How does a small helical protein cover a greasy β-sheet while also satisfying the polar groups around it? The site on the gp53-like domain-containing protein from Clostridium baratii poses this problem, with leucines, isoleucines and aromatic rings bordered by tyrosine hydroxyls and an arginine.

The target: MATKNAVYKVDNGDGSFDELMLKTVEDMIEGQKQKLFYGQGYRFFPGGLLLQWGYVNNLKSSTLNQVNLPIKLKDYNYVVLITPYGGPNKDSIIKATYQSESGFKIQSYAEGTNAYWLAISFV

The starting binder, a 66-residue minibinder: SREERQELRDRVIEYLQEILELFREGDEKDLSEEEREEVAERIEEAFDEIERLAKEAERREAEARH

This is the structural model for those sequences.
């Protein structure tokens, strides 16, 4: 089993190498997942506020599309915001529904739509 | 209190709508690296505002308890 570290090294003496490495490690160490684009993540804020987000592609119109939260919640009392993006029918209507502790479902009225979502809760 | 948490959530939601739009903008196929970095900076600014709001709410709750 091997640990993989992606280190980009620049020999300039002004600390740019250290800055790149530190940012990557900080993102991993603080228990935050910071893939802002084409992925998912979460961030804890003071007072127990938790923001989670994600990207889903190729939503099916024939079924409800499951989204699993990066951080499982205590109950279904959270707010989900979603917006359609891309795909052949990027202006199609989508709705979040059936919230549970582990996630929610997306109903898409068109085939192939993509979406970004955000979930806000208190832990 | 529950009421304070709901008020904080409502205020945060305004920033969440902005963040969703910024995610879409950052995924634009034709953005330059500089333009994409600018979008990421705007998202981080929104996170900073959310953190500021959360800290204020936490401070107010602490004052209410003594």
């Amino acid at each position: 089993m091997a640990t993989k570290n992606a280190v980009y090294k620049v020999d300039n003496g002004d600390g740019s190498f250290d800055e790149l490495m530190l940012k990557t490690v900080e993102d991993m160490i603080e228990g935050q997942k910071q893939k802002l684009f084409y992925g998912q993540g979460y961030r804890f804020f003071p007072g127990g506020l938790l923001l989670q987000w994600g990207y889903v592609n190729n939503l099916k119109s024939s079924t409800l599309n499951q989204v699993n939260l990066p951080i499982k919640l205590k109950d279904y009392n959270y707010v989900v915001l979603i917006t359609p993006y891309g795909g052949p029918n990027k202006d199609s209507i989508i709705k979040a529904t059936y919230q549970s502790e582990s996630g929610f479902k997306i109903q898409s009225y068109a085939e192939g739509t993509n979406a970004y979502w955000l979930a806000i809760s208190f832990v | 209190s529950r009421e304070e948490r709901q008020e904080l959530r409502d205020r945060v939601i305004e920033y969440l709508q902005e963040i969703l739009e910024l995610f879409r903008e950052g995924d634009e196929k034709d953005l330059s690296e500089e333009e994409r970095e600018e979008v990421a900076e705007r998202i981080e600014e929104a996170f900073d505002e959310i953190e500021r709001l959360a800290k204020e709410a936490e401070r107010r709750e602490a004052e209410a308890r003594h």

The binder lays two helices across this surface. Every structure and binding effect described here is a computer prediction, with nothing measured. Each variant is compared with the parent sequence, the best design up to that point, and substitutions are always in the binder.

## Variant 1: positions 19 and 28

The substitutions are isoleucine 19 to glutamine and glutamate 28 to tyrosine. Ile19 packs against the target's Leu118, while Glu28, in the binder's loop, grazes target Tyr85.

The variant ranks far lower. Gln19 finds no stable partner, and Tyr28 only brushes target Tyr116. Putting an amide beside an exposed leucine plausibly gives up useful hydrophobic contact.

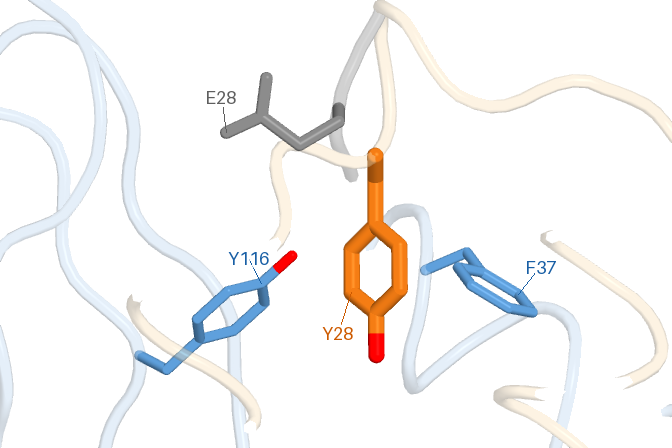
Glutamate 28 to tyrosine near target Phe37 and Tyr116, with the old binder overlaid on the new pose (old side chain gray, new orange, target residues blue). These views use one predicted model apiece and draw its polar contacts as dashes; only those that persist from model to model count as bonds in the text.

## Variant 2: positions 9, 20 and 22

This variant changes arginine 9 to alanine, leucine 20 to phenylalanine and leucine 22 to tyrosine. On the target, Arg9 touches Phe122, Leu22 skims Phe37, and Leu20 nestles among Leu81, Ile82, Thr83, Tyr116, Trp117 and Leu118.

It underperforms badly in silico. Phe20 keeps most of the leucine's neighbors, but the binder shifts and its Leu16 loses target Leu81 and Ile120. The ring may be too bulky for the helix to settle.

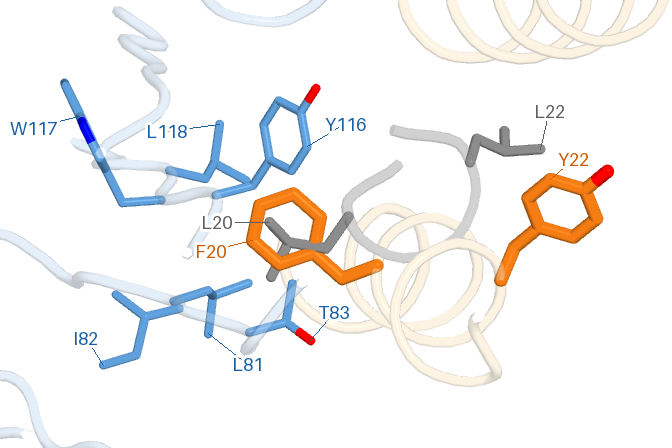
Leucine 20 to phenylalanine and leucine 22 to tyrosine, with target Leu81, Thr83 and Leu118.

## Variant 3: positions 12, 24 and 43

Next come valine 12 to asparagine, arginine 24 to asparagine and isoleucine 43 to proline. Val12 touches target Ile120, and Ile43 touches target Leu36 and Phe37. Arg24 lies along the target's Thr83 and Tyr85, hydrogen-bonding to its Pro84 backbone.

The design ranks much lower, with no reliable binding pose. A helix-breaking proline is one suspect, although both asparagines also replace interface residues.

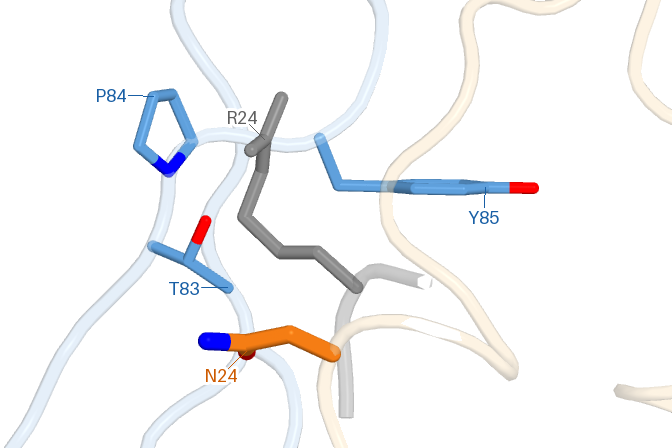
Arginine 24 to asparagine, with target Thr83, Pro84 and Tyr85.

## Variant 4: positions 44 and 50

Here the changes are glutamate 44 to leucine and isoleucine 50 to methionine. Glu44 forms a salt bridge with the target's Arg43, and Ile50 rests on its Phe45.

The variant ranks lower. Met50 keeps the Phe45 contact, while Leu44 meets target Lys33 and Leu36. That packing probably fails to repay the lost charge pair.

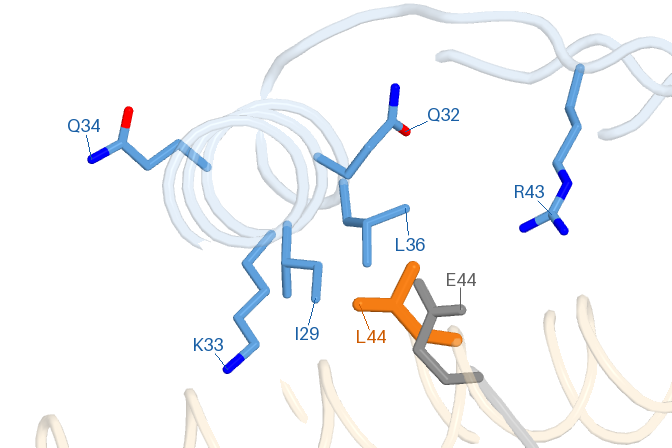
Glutamate 44 to leucine, with target Lys33, Leu36 and Arg43.

## Variant 5: positions 23, 27 and 44

Phenylalanine 23 to tyrosine joins aspartate 27 to asparagine and glutamate 44 to methionine. Phe23 contacts the target's Leu36, Phe37, Trp53, Tyr116 and Leu118. Asp27 sits among target Tyr38, Tyr85 and Tyr116, hydrogen-bonding to the last, and Glu44 pairs with target Arg43.

This combination underperforms in silico. Tyr23 hydrogen-bonds to the target's Leu36 backbone but leaves Trp53 and Leu118. Asn27 retains only Tyr85, and Met44 cannot form the salt bridge. Any of these losses could contribute.

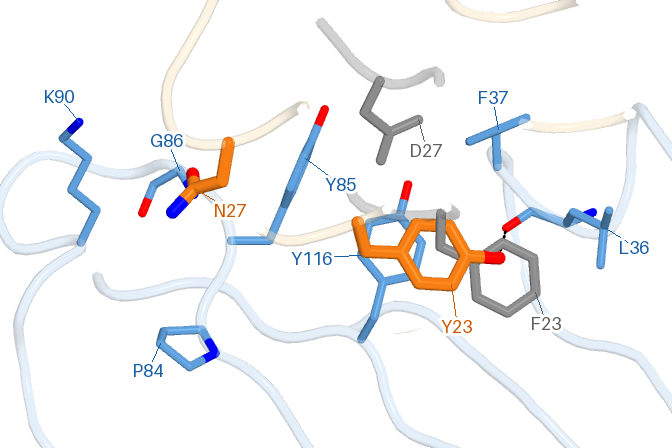
Phenylalanine 23 to tyrosine and aspartate 27 to asparagine, with target Leu36, Phe37, Tyr85 and Tyr116.

## Variant 6: positions 9 and 27

Arginine 9 to asparagine alters a contact with target Phe122, and aspartate 27 to serine alters the residue among the target's tyrosines.

The ranking is essentially unchanged. Ser27 keeps the Tyr116 hydrogen bond, and its backbone adds bonds to target Tyr38 and Tyr85. Meanwhile, the binder's Arg5, Leu8 and Asn9 all lose Phe122, so gains and losses may cancel.

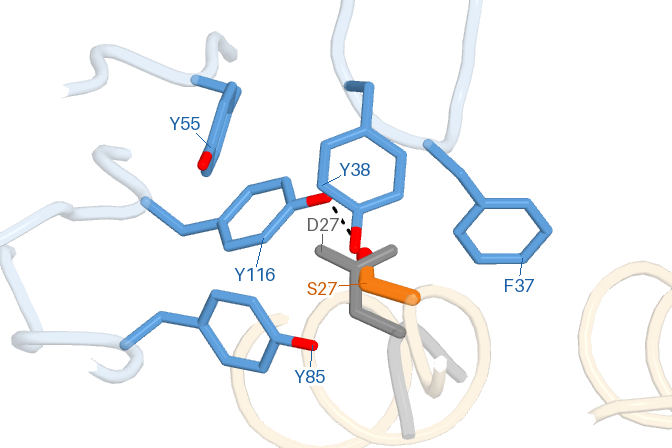
Aspartate 27 to serine, with target Tyr38, Tyr85 and Tyr116.

## Variant 7: positions 16 and 26

The substitutions are leucine 16 to lysine and glycine 26 to methionine. Leu16 covers the target's Leu51, Leu81, Leu118 and Ile120, while Gly26 hardly reaches its Phe37.

The parent sequence outperforms this variant in silico. Met26 packs against Phe37, but Lys16 keeps only Leu81. A long, charged side chain is probably costly to bury on this nonpolar patch.

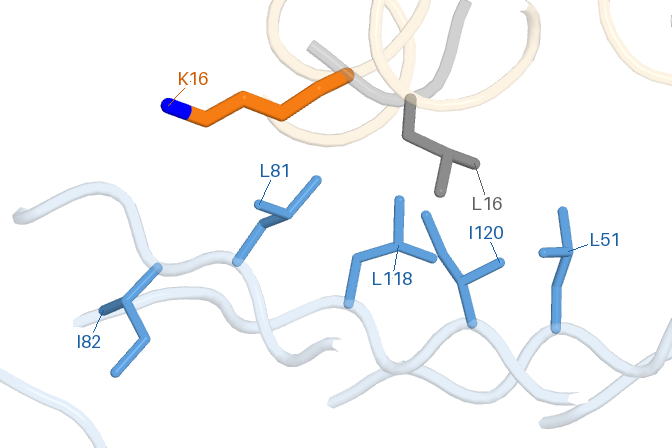
Leucine 16 to lysine, with target Leu51, Leu81, Leu118 and Ile120.

## Variant 8: positions 9, 20 and 24

This variant combines arginine 9 to histidine, leucine 20 to phenylalanine and arginine 24 to glycine. The original residues touch the target at Phe122, around Leu81 and Leu118, and from Thr83 to Tyr85, respectively.

It ranks far lower, and its placement is uncertain. Glycine removes the arginine's reach and tends to loosen helices, which may compound crowding from Phe20.

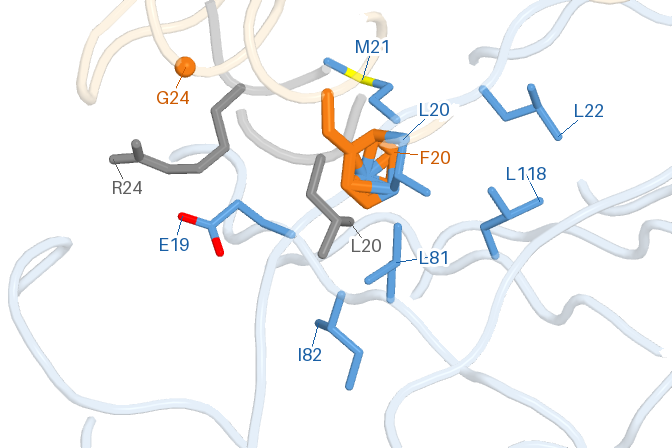
Leucine 20 to phenylalanine and arginine 24 to glycine, with target Leu81, Ile82 and Leu118.

## Variant 9: positions 5, 24 and 51

Arginine 5 to tryptophan and arginine 24 to tryptophan accompany glutamate 51 to isoleucine. Arg5 touches target Phe122 and hydrogen-bonds to the target's Gly47 backbone, while Arg24 bonds to its Pro84 backbone. Glu51 pairs with target Arg43 and packs against Phe45 and Pro46.

The design falls far below the parent sequence, without a dependable pose. Bulky hydrophobic groups may be poor replacements for these polar interactions.

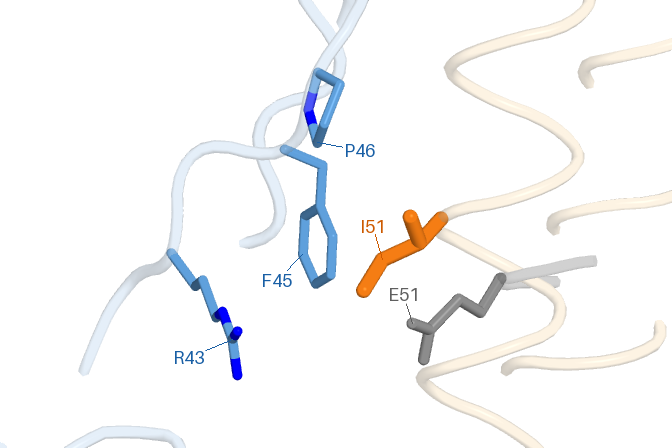
Glutamate 51 to isoleucine, with target Arg43, Phe45 and Pro46.

## Variant 10: positions 20 and 44

Leucine 20 to glutamine changes the residue between target Leu81 and Leu118, and glutamate 44 to aspartate changes a partner of target Arg43.

The result ranks lower. Gln20 hydrogen-bonds to the target's Thr83 and Leu81 backbone, but loses Ile82, Tyr116 and Trp117. Asp44 makes no lasting contact, probably because it is too short to reach the arginine.

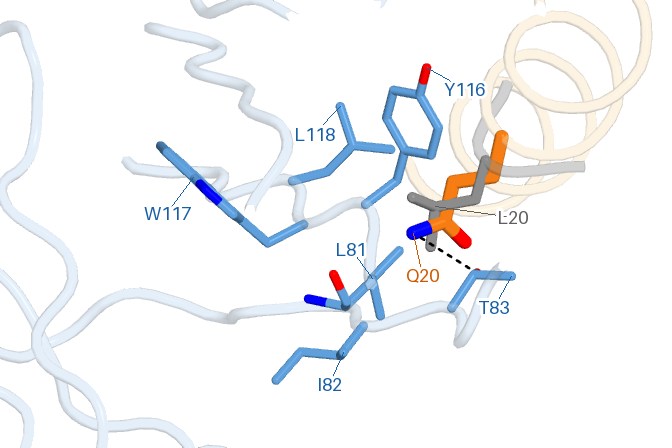
Leucine 20 to glutamine, with target Leu81, Thr83 and Leu118.

## Variant 11: positions 9, 16 and 47

The changes are arginine 9 to tyrosine, leucine 16 to lysine and phenylalanine 47 to leucine. Arg9 touches target Phe122, and Leu16 covers the patch around target Leu118. Phe47 spans the target's Leu36, Arg43, Phe45, Leu51 and Trp53.

The variant underperforms by a wide margin in silico. Tyr9 adds target Val79 and Ile120, but Lys16 keeps only Leu81 and Leu47 only Arg43. Both helices appear to surrender central hydrophobic packing.

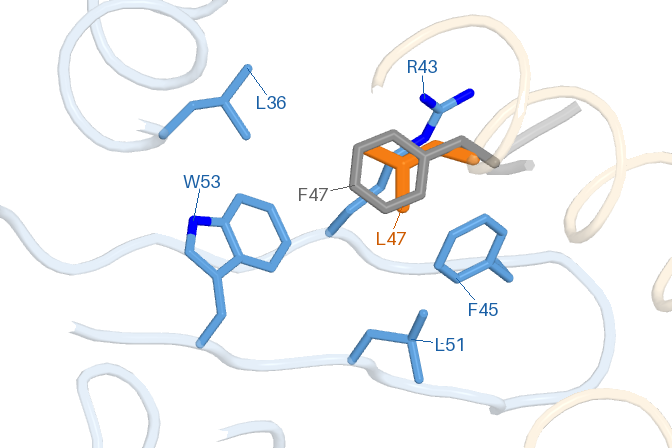
Phenylalanine 47 to leucine, with target Leu36, Arg43, Phe45, Leu51 and Trp53.

## Variant 12: positions 20, 39 and 51

Leucine 20 to isoleucine comes with valine 39 to aspartate and glutamate 51 to isoleucine. Leu20 sits on the target's sheet, Val39 touches target Phe37, and Glu51 pairs with target Arg43.

This design ranks much lower and has no convincing docked arrangement. Possible causes include isoleucine's different branching at position 20, a charge beside Phe37 and the missing salt bridge.

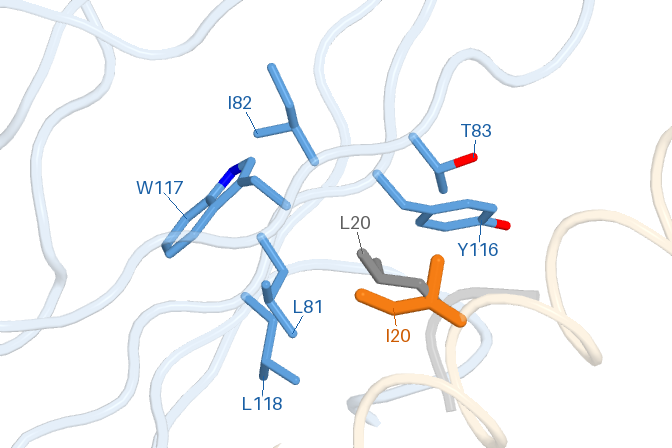
Leucine 20 to isoleucine, with target Leu81, Thr83 and Leu118.

## Variant 13: positions 5 and 36

The substitutions are arginine 5 to isoleucine and arginine 36 to lysine. Arg5 engages the target's Gly47 backbone and Phe122, while the binder's Arg36 grazes target Phe37.

The ranking drops steeply. Lys36 packs on Phe37, but Ile5 has no steady partner, and the binder's Leu8, Leu16 and Ile19 also lose contacts. The first helix may sit less well without the arginine's long reach.

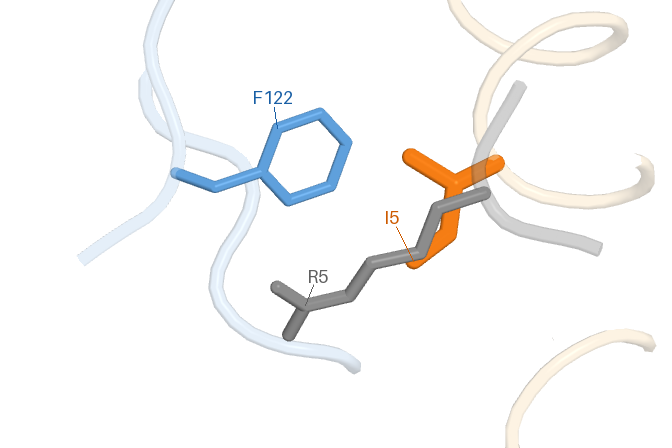
Arginine 5 to isoleucine near target Phe122, with the old binder overlaid on the new pose.

## Variant 14: positions 5, 19 and 20

Arginine 5 to tyrosine is combined with isoleucine 19 to valine and leucine 20 to phenylalanine. Arg5 contacts target Gly47 and Phe122, Ile19 touches target Leu118, and Leu20 lies between that residue and target Leu81.

The variant ranks far lower. Tyr5 and Phe20 preserve their predecessors' contacts, but Val19 loses Leu118 and binder Leu16 loses Leu81. These modest changes do not fully explain the drop, although every Phe20 variant so far has fared similarly.

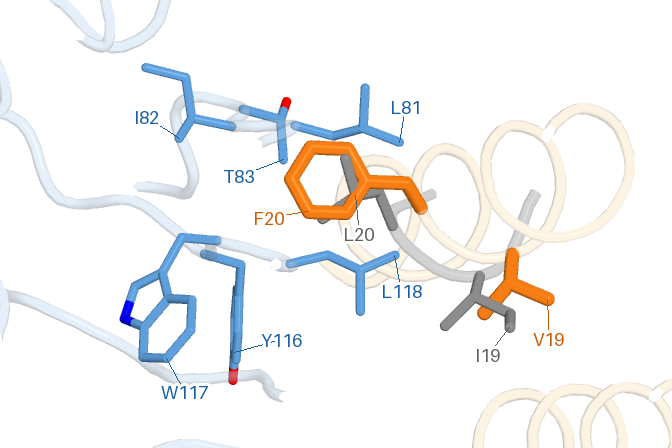
Leucine 20 to phenylalanine and isoleucine 19 to valine, with target Leu81, Tyr116 and Leu118.

## Variant 15: positions 16 and 55

Here the changes are leucine 16 to serine and lysine 55 to alanine. Leu16 contacts the target's Leu51, Leu81, Leu118 and Ile120, and Lys55 rests on its Pro46.

The variant outperforms the parent sequence in silico and replaces it, carrying both substitutions forward. Ser16 keeps Leu118 and Ile120, and Ala55 keeps Pro46. Binder residues Val12, Ile13 and Gln17 gain target Leu49, Ile120 and Leu81, respectively, though Arg5 loses its hydrogen bond. Unlike lysine, a small, uncharged serine may let the helix settle closer, but Ala55 could equally account for the gain.

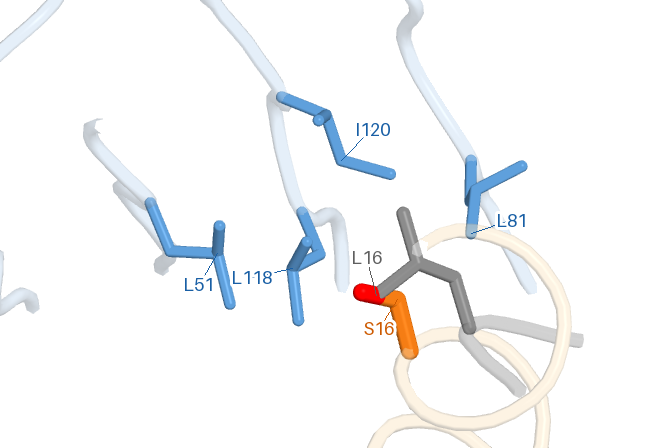
Leucine 16 to serine, with target Leu51, Leu81, Leu118 and Ile120.

## Variant 16: positions 27, 40 and 58

Aspartate 27 to serine returns, with alanine 40 to glutamate and glutamate 58 to glutamine. Asp27 now hydrogen-bonds to target Tyr85 and Tyr116, Ala40 has no regular partner, and Glu58 touches target Pro46 and Gly47.

The design ranks higher and becomes the parent sequence, with all three substitutions retained. Ser27 adds a hydrogen bond from its backbone to target Tyr38, Glu40 packs on target Phe37, and Gln58 keeps the same neighbors. Binder Arg24 also gains a hydrogen bond to target Thr83. Serine seems to fit the tyrosine cluster, although no variant tests it alone.

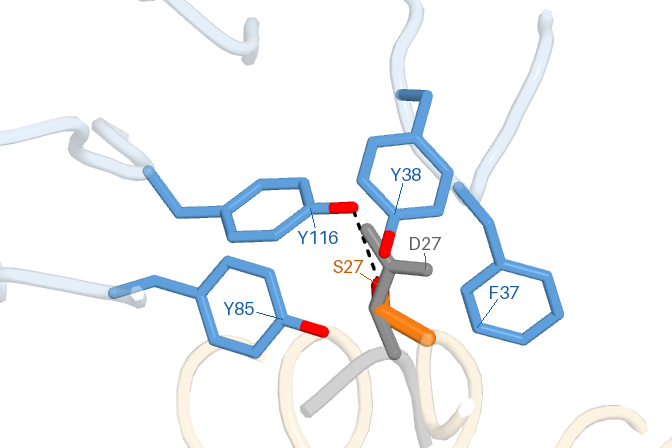
Aspartate 27 to serine, with target Phe37, Tyr38, Tyr85 and Tyr116.

## Variant 17: positions 12 and 23

Valine 12 to alanine accompanies phenylalanine 23 to lysine. Val12 touches the target's Leu49 and Ile120, and Phe23 its Leu36, Trp53 and Tyr116.

The variant ranks about level with the parent sequence, which stays in place. Ala12 keeps Leu49, while Lys23 packs against Tyr116 and hydrogen-bonds to the Leu36 backbone. Lysine's carbon chain may partly substitute for the ring, with its charged tip finding a polar partner.

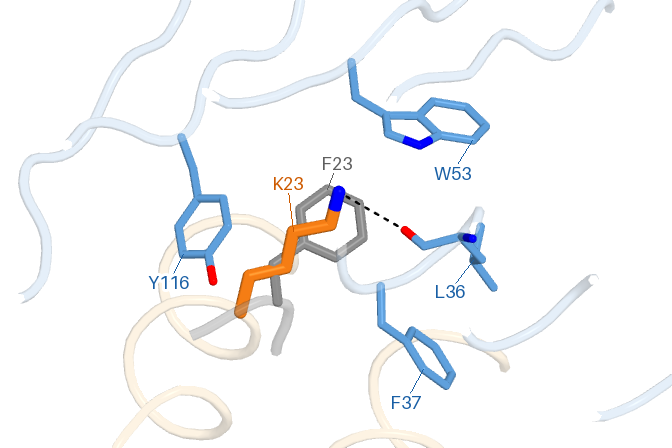
Phenylalanine 23 to lysine, with target Leu36, Phe37, Trp53 and Tyr116.

## Variant 18: positions 22, 28 and 43

The substitutions are leucine 22 to valine, glutamate 28 to aspartate and isoleucine 43 to glutamine. Leu22 and Glu28 lightly touch target Phe37 and Tyr85, respectively, while Ile43 packs against target Leu36 and Phe37.

The design ranks far lower. Asp28 gains a salt bridge to target Lys90, but Val22 and Gln43 lose Phe37, and binder Ile19 loses target Leu118. An exposed charge pair probably cannot offset that lost packing.

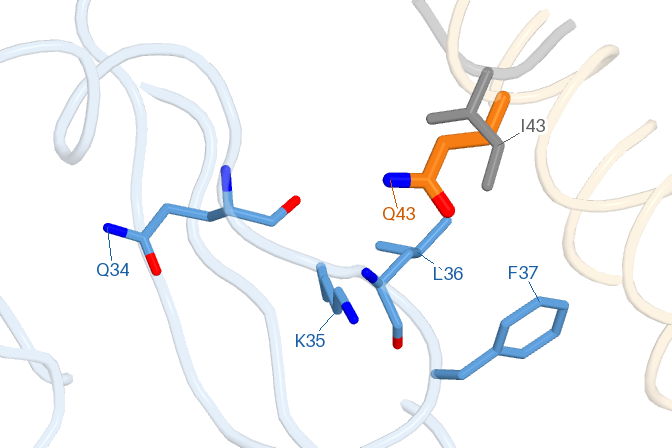
Isoleucine 43 to glutamine, with target Leu36 and Phe37.

## What this target wants

Variant 16 is the best design overall and ranks above the start, with a confidently modelled interface. It carries Ser16, Ser27, Glu40, Ala55 and Gln58.

Its sequence: SREERQELRDRVIEYSQEILELFREGSEKDLSEEEREEVEERIEEAFDEIERLAAEAQRREAEARH

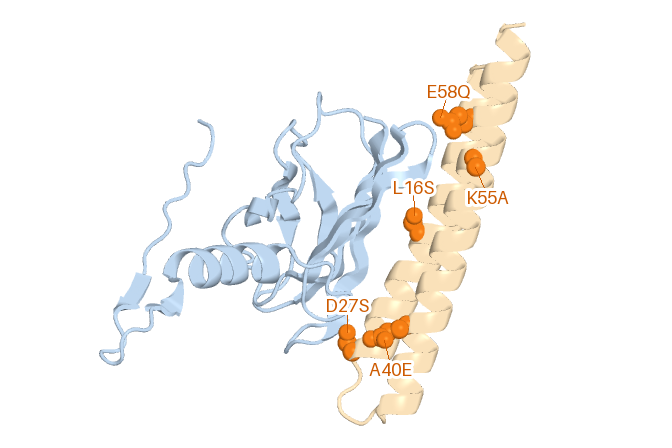
The final complex, with the target pale blue, the binder pale orange and side chains that differ from the start as orange spheres.

Because substitutions came in groups, lessons about single positions are inferences. The predictions favor a hydrophobic center, with the binder's Ile19 and Leu20 against target Leu118, its Ile43 against target Leu36 and Phe37, and its Phe47 against target Phe45, Leu51 and Trp53. Small serines suit binder positions 16 and 27, the latter hydrogen-bonding among the target's tyrosines. Positions 12 and 23 appear more forgiving.

Around that center, the predictions favor long, charged side chains: binder Arg5 by target Phe122, Arg24 by target Thr83, and Glu44 and Glu51 paired with target Arg43. They argue against lysine at position 16, polar residues at 19 or 43, proline within a helix and any of the tested replacements for Leu20. Above all, they discourage trading central packing for a new contact at the edge.